Substitutions in a minibinder against a Nocardioides single-stranded DNA-binding protein

The surface this binder covered on the single-stranded DNA-binding protein from Nocardioides was a set of beta strands and adjoining loops, with many arginines among aromatic and aliphatic side chains. All structures and binding outcomes here were computed predictions, and none was measured.

Target sequence: MSTEDETPETANTVQLRGRLAADPQERVLPSGDRLWTCRLIVPRAEIRMLASGRKGPSVDVIELAGWTSKVRRSMGSWHADDVVGVEGALRRRFYRTGGSVGSRMEVEVTTARVLRRAATG

Starting binder, 69 residues: EWRVIEALGFRFYYRDDGEAFVLPADEDIDDVSDDEIEDLIRGYVEIDGVIYRPGDPAFPALIAYLEAQ

Predicted starting complex, target first:
Amino acid sequence: MSTEDETPETANTVQLRGRLAADPQERVLPSGDRLWTCRLIVPRAEIRMLASGRKGPSVDVIELAGWTSKVRRSMGSWHADDVVGVEGALRRRFYRTGGSVGSRMEVEVTTARVLRRAATG
Amino acid sequence: EWRVIEALGFRFYYRDDGEAFVLPADEDIDDVSDDEIEDLIRGYVEIDGVIYRPGDPAFPALIAYLEAQ
């Protein structure tokens, strides 16, 4: 039996602001297509104290991927410690490295802006 | 209908129209929706330092190599 479901509204949207962990990297596929990747460090609003007395995590580290020419031009101008804002969608990516298969979530960036350049020196 | 090979810890699904995707070998395709498959076909996978899009020529070439093993 076929069941018709209503198409839900699009709800896969992410808005993030944070500091770059390192200069973004350009990756070139065998096709010649270009992809820019980096990690965004996003401060948590609250830092919990663990039962051990140690501080819990203070940041989230989010993987970003930029495919379009507009996003790649933005990401290509970024440097470590710049503060940026991004919008995009969560994507699951599979990988194999070191003989192991895994998956991770990343943000496929649709909009990117520099909010503050890191100070020189 | 998807053909499948298992290699490198993945299952590679592919068909004659050139469409392909992968799942980790421990995931069951019966638990994966059509929308999710569409996303995987249009996504990418990193295998040992190389990033593939399933629709790029390097991906069928990889599958052919793995089948020959």

A script chose the substitutions, making each variant from the best design so far, which I call the parent.

The L8Y+E27S variant was predicted to be a weaker binder than the parent. Binder loop residue Leu8 had rested against target Arg96 and hydrogen-bonded to it through the backbone, while Glu27 only grazed target Arg92 and Phe94. The variant had no reliable pose, so neither substitution could be singled out.

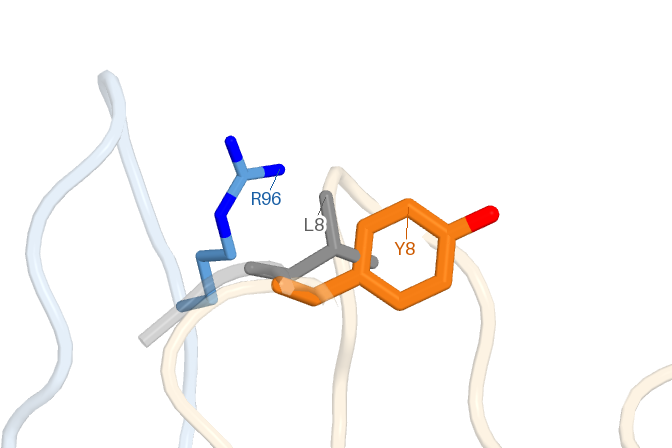
L8Y beside target Arg96, with the old side chain in gray, the new one in orange and the target in blue. These views use one predicted model apiece and draw its polar contacts as dashes; the text goes by what most predictions agree on, which may be fewer bonds.

Editing the binder by L8F+E36I+Y44F+G49K was expected to make it bind less strongly. Binder loop residue Tyr44 had lain against target Leu35 and Trp67 and hydrogen-bonded to Arg93 and Glu106, whereas the binder's Glu36 and Gly49 were peripheral. Losing the tyrosine hydroxyl plausibly hurt, but the variant could not be placed with confidence, and the ring at position 8 was another suspect.

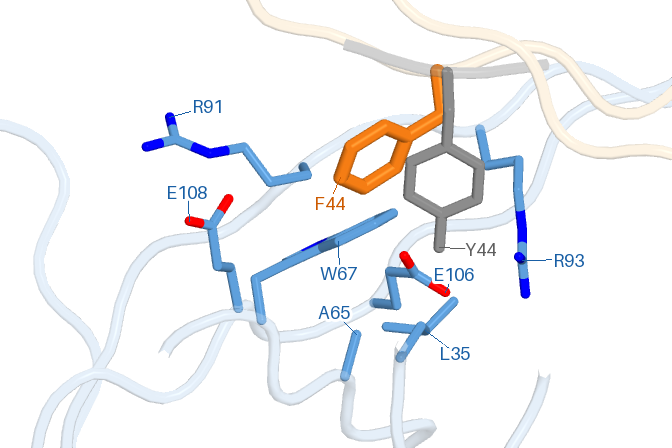
Y44F among target Leu35, Trp67, Arg93 and Glu106.

In the presence of L8A+E46D+D48E+I51Q, predicted binding appeared enhanced, and this became the parent. Ala8 kept leucine's contacts with target Arg96, and Gln51 lay against target Arg27 and Leu29 as isoleucine had. In the binder's fourth strand, Asp46 lost the salt bridges to target Arg27 and Arg93 but preserved backbone pairing with Phe94 and Arg96. Glu48, in the next loop, kept its backbone bond to target Arg96 but traded the salt bridge and packing there for contact with Thr97 and a hydrogen bond to the Gly98 backbone.

The binder's first helix also gained salt bridges, from Glu36 to target Arg92 and from Asp39 to target Arg91 and Arg93. Binder Asp56 lost a hydrogen bond to target Ser31 but escaped the like charge of Asp33, and binder Phe10 came off target Phe94. Better charge pairing and the longer reach of Glu48 may both have helped, though no substitution was tested alone.

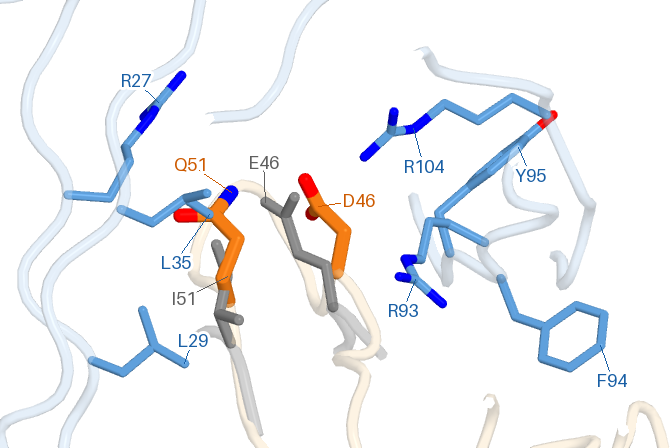
E46D+I51Q with target Arg27, Leu29, Arg93, Phe94 and Tyr95.

The E48N+D56S+L66E variant was modelled as a much weaker binder, with no dependable pose. In the parent, Glu48 had reached the backbone of target Gly98, Asp56 had bonded to that of target Ser31, and Leu66 in the second helix had leaned on target Arg96. Shortening the first two and charging the third may have undone these contacts.

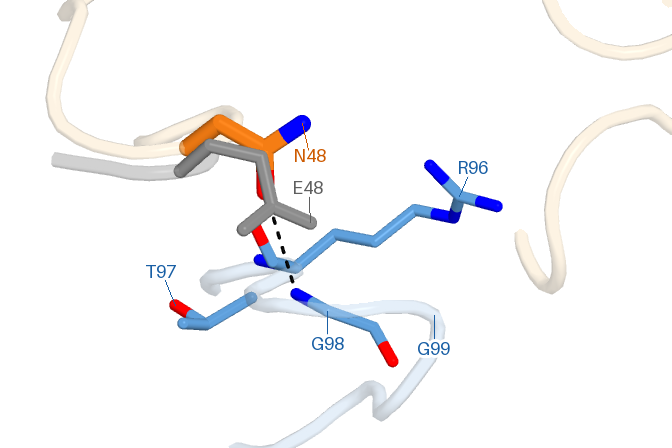
E48N beside target Arg96, Thr97, Gly98 and Gly99.

Once edited by D26S+D35E, the binder was predicted to bind more strongly, and both substitutions were carried forward. Neither loop position 26 nor helix position 35 touched the target consistently before or after, so the contacts did not explain the gain.

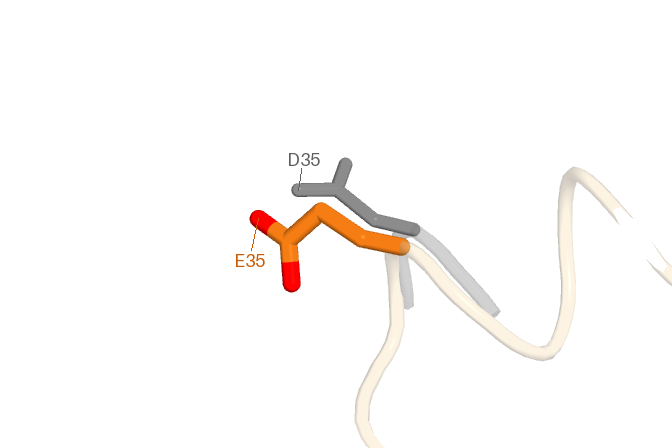
D35E, with no target residue near enough to draw.

With L23V+Y44L+E48D+L66Q, computed binding appeared greatly diminished. Binder Leu23 had packed against target Phe94, and Leu66 against target Arg96. Tyr44 in this parent hydrogen-bonded to target Arg104 and Glu106, which a leucine side chain cannot do, and Asp48 offered less reach toward target Gly98. No trustworthy pose emerged, perhaps because several contacts suffered together.

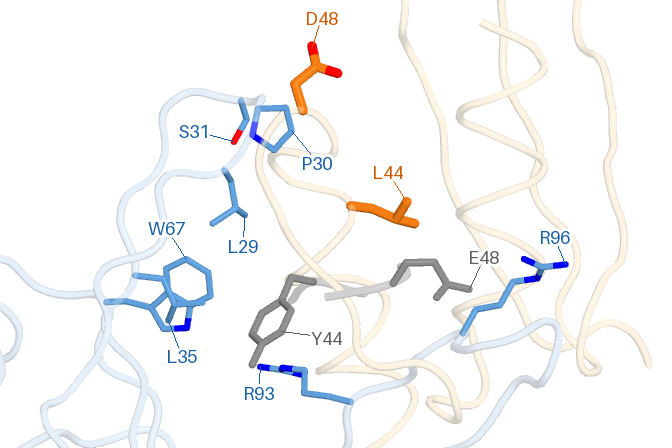
Y44L+E48D laid onto the parent's pose, with target Leu35, Trp67, Arg93 and Arg96.

The A8K+G9L+Y44F variant was a far weaker binder in the prediction and could not be positioned reliably. Lysine put a positive charge where binder Ala8 had met target Arg96, and leucine replaced a loop glycine that brushed target Val101. Repulsion, loop strain or the loss of the Tyr44 hydroxyl could each have contributed.

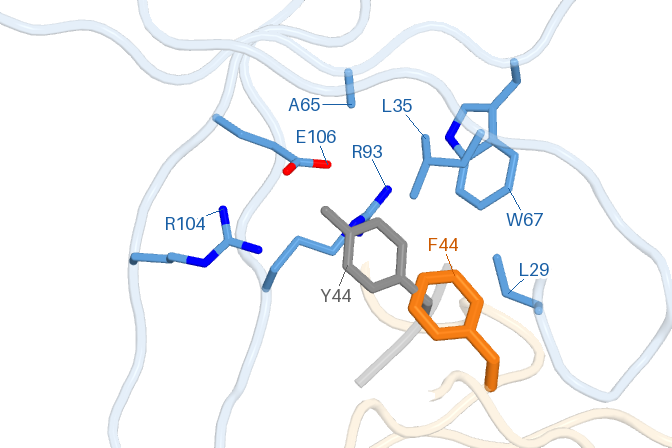
Y44F laid onto the parent's pose, among target Leu35, Trp67, Arg104 and Glu106.

After D39A+L40M+D46E+E48D, the binder was expected to bind much less strongly. Binder Asp39 had formed salt bridges with target Arg91 and Arg93, and Leu40 had sat against target Phe94. Positions 46 and 48 simply regained their starting residues, which had supported a defined pose. This variant had none, casting some suspicion on the two helix substitutions.

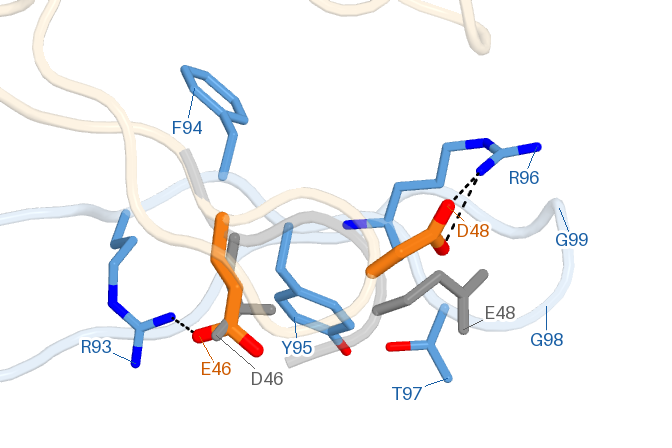
D46E+E48D along target Arg93 through Gly99.

In the presence of A8S+Y52W, modelled binding appeared sharply reduced, and the pose was uncertain. Binder Ala8 had contacted target Arg96, and Tyr52 in the fifth strand had rested on target Pro30. Aromatic rings suit proline, but tryptophan may have been too large, or serine a poorer packing partner than alanine.

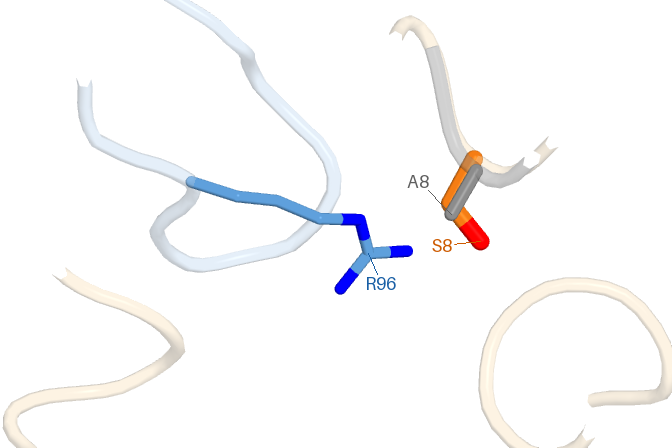
A8S beside target Arg96.

The D46E+A58D+P60L variant was predicted to be a stronger binder and became the parent. Glu46 retained the backbone pairing with target Phe94 and Arg96 and the packing on Tyr95, and added a salt bridge to Arg104, presumably thanks to its extra methylene. In the second helix, Asp58 just reached target Pro30 and Leu60 made no lasting contact, while binder Val45 eased away from target Phe94. The salt bridge was the most visible explanation, although E46 was not tested apart from the other two changes.

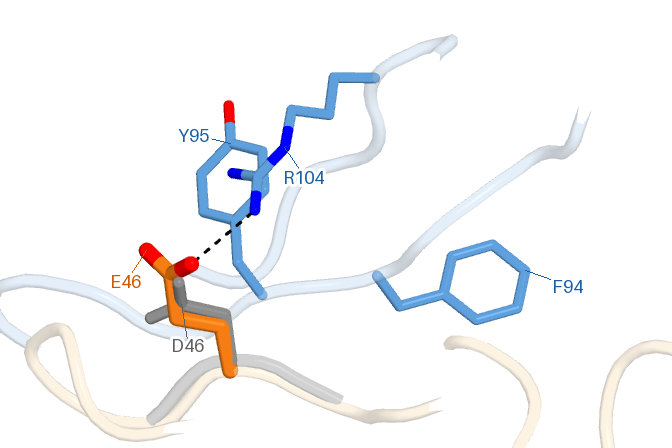
D46E with target Phe94, Tyr95 and Arg104.

Editing by P24R+L40V+D56P+D58N was computed to weaken binding greatly, leaving no credible pose. Binder Pro24 had packed against target Phe94 and Val101, and Leu40 against Phe94, so arginine and the shorter valine may have spoiled a hydrophobic patch. Proline also replaced the Asp56 that had bonded to target Ser31, while position 58 had little contact to lose.

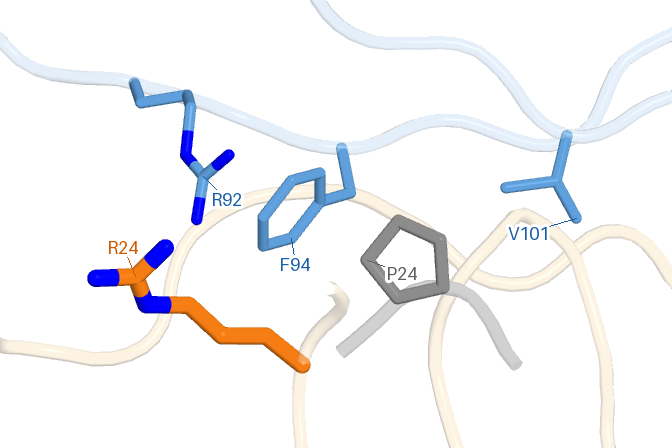
P24R laid onto the parent's pose, near target Arg92, Phe94 and Val101.

With V22A+I29M, predicted binding appeared greatly diminished. Binder strand position 22 only skimmed target Phe94 with either side chain, and loop position 29 had no steady contact in either form. Binder Asp39 stopped packing against target Arg91, which seemed too little to explain so large a drop.

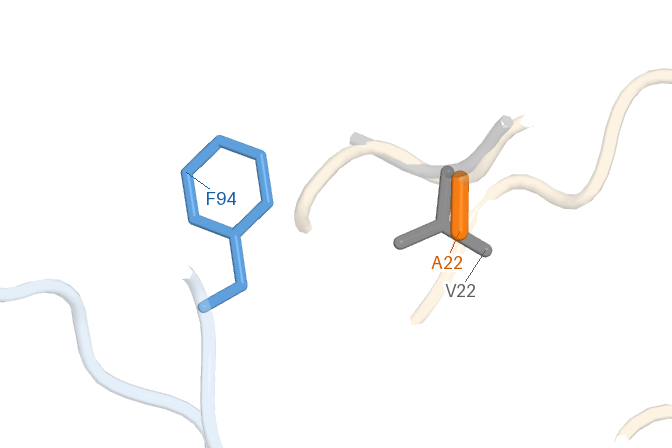
V22A beside target Phe94.

The V22A+D28S+I29M variant was also modelled as weaker than the parent, though less severely. Ala22 again grazed target Phe94, and binder loop positions 28 and 29 made no consistent contact before or after. Adding D28S seemed to soften the loss, for reasons the interface did not reveal.

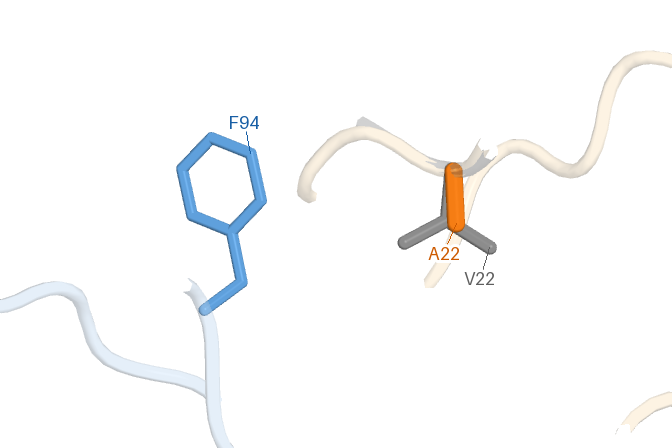
V22A with target Phe94 alongside.

Edited by V22A+D28S+G55K, the binder was expected to bind about as strongly as the parent, which was retained. Ala22 remained marginal to target Phe94, and loop positions 28 and 55 had no regular target partner. This pointed to I29M as the likely liability in the previous two variants, perhaps through the binder's own packing, although compensation by Lys55 remained possible.

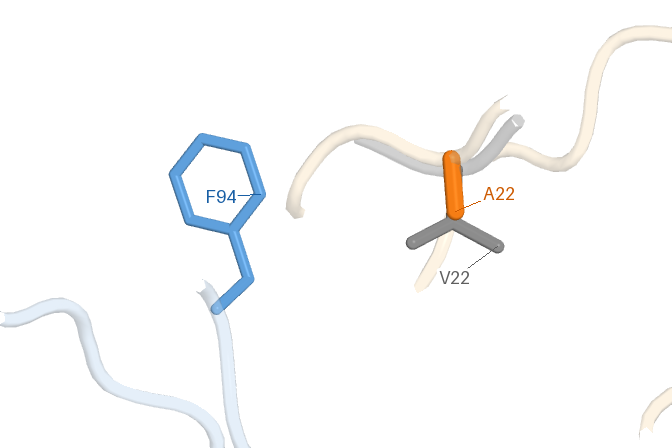
V22A shown next to target Phe94.

In the presence of F10Y+L40K, computed binding appeared much weaker, and the placement was unresolved. Phe10 in the binder's second strand had lain against target Arg96 and Val101, and Leu40 against target Phe94. Both substitutions added polar groups at packing sites, where burying them may have been costly.

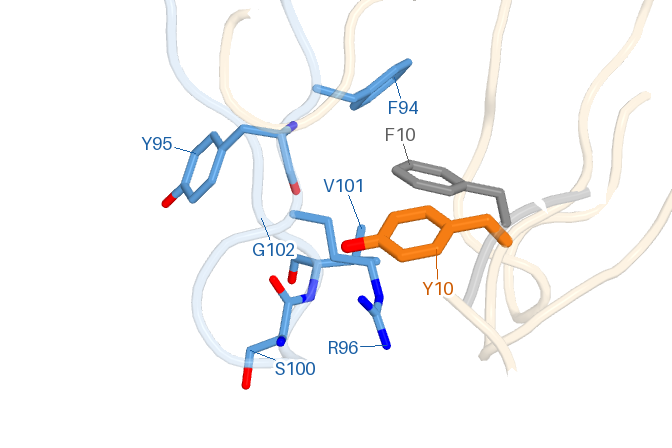
F10Y laid onto the parent's pose, with target Phe94, Tyr95, Arg96 and Val101.

The E27D+E48K variant was a far weaker predicted binder, without a convincing pose. Binder Glu27 had by now formed a salt bridge with target Arg92, which aspartate might not reach. Lys48 removed the carboxylate directed at the backbone of target Gly98 and brought positive charge near Arg96, probably a poor match.

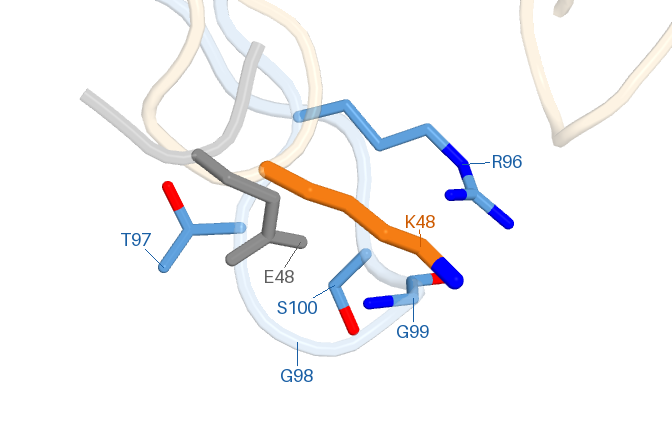
E48K laid onto the parent's pose, beside target Arg96 through Ser100.

After A8M+Y52F, the binder was predicted to bind much less strongly. Met8 nevertheless kept the contacts with target Arg96, and Phe52 still rested on target Pro30. Binder Phe10, Val45 and Asp56 gained packing on target Tyr95, Phe94 and Ser31, respectively, while binder Leu66 lost Arg96. Methionine may have crowded that arginine, but the contacts did not clearly account for the loss.

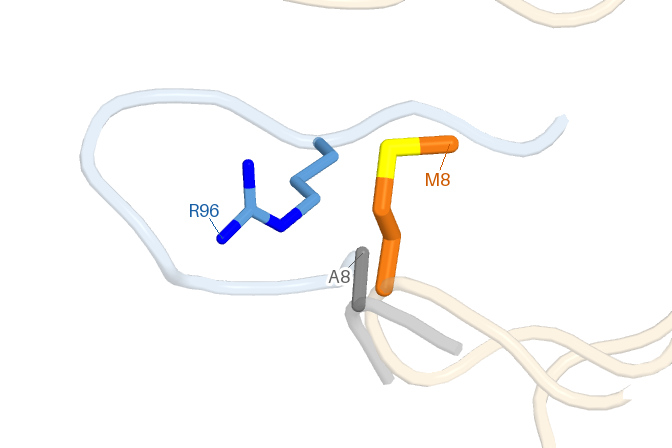
A8M beside target Arg96.

With V45F+E48H+G49Y, modelled binding appeared greatly diminished, and no pose could be trusted. Binder Val45 and Gly49 had only brushed target Phe94 and Arg27, respectively. Large rings there may have distorted the segment that paired with the target's strand, and histidine may have failed to replace the bond from Glu48 to target Gly98.

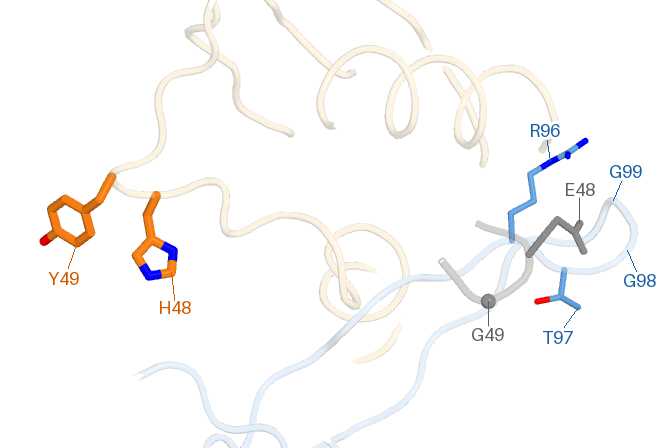
E48H+G49Y laid onto the parent's pose, beside target Arg96 through Gly99.

The best design overall was the D46E+A58D+P60L variant, which differed from the start by L8A+D26S+D35E+D48E+I51Q+A58D+P60L, position 46 having returned to glutamate. It had a confidently modelled interface and was predicted to bind far better than the starting binder.

Final sequence: EWRVIEAAGFRFYYRDDGEAFVLPASEDIDDVSDEEIEDLIRGYVEIEGVQYRPGDPDFLALIAYLEAQ

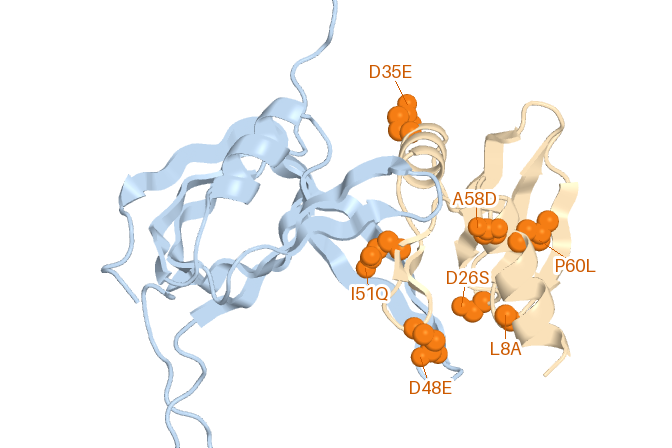
The whole final complex, with the target in pale blue, the binder in pale orange and side chains that differ from the start as orange spheres.

The predictions favored a binder that paired its backbone at positions 46 and 48 with target Phe94 and Arg96, with glutamate at both to reach target Arg104 and Gly98. Further acids met the target's arginines: binder Glu27 and Glu36 at Arg92, and Asp39 at Arg91. Nonpolar Phe10, Leu23, Pro24, Leu40 and Leu66 covered target Phe94, Val101 and Arg96, alongside a small alanine at binder position 8. Tyrosine suited position 44, offering a ring to target Leu35 and Trp67 and a hydroxyl to Arg104 and Glu106, while binder Tyr52 covered target Pro30.

The predictions disfavored variants with bulk at binder position 8, polar groups in the hydrophobic patch, or replacements for Leu40, Tyr44 or Glu48, as well as methionine at position 29, despite its lack of target contact. Because substitutions always came in groups, these preferences were inferred from combinations and remained tentative for any single position.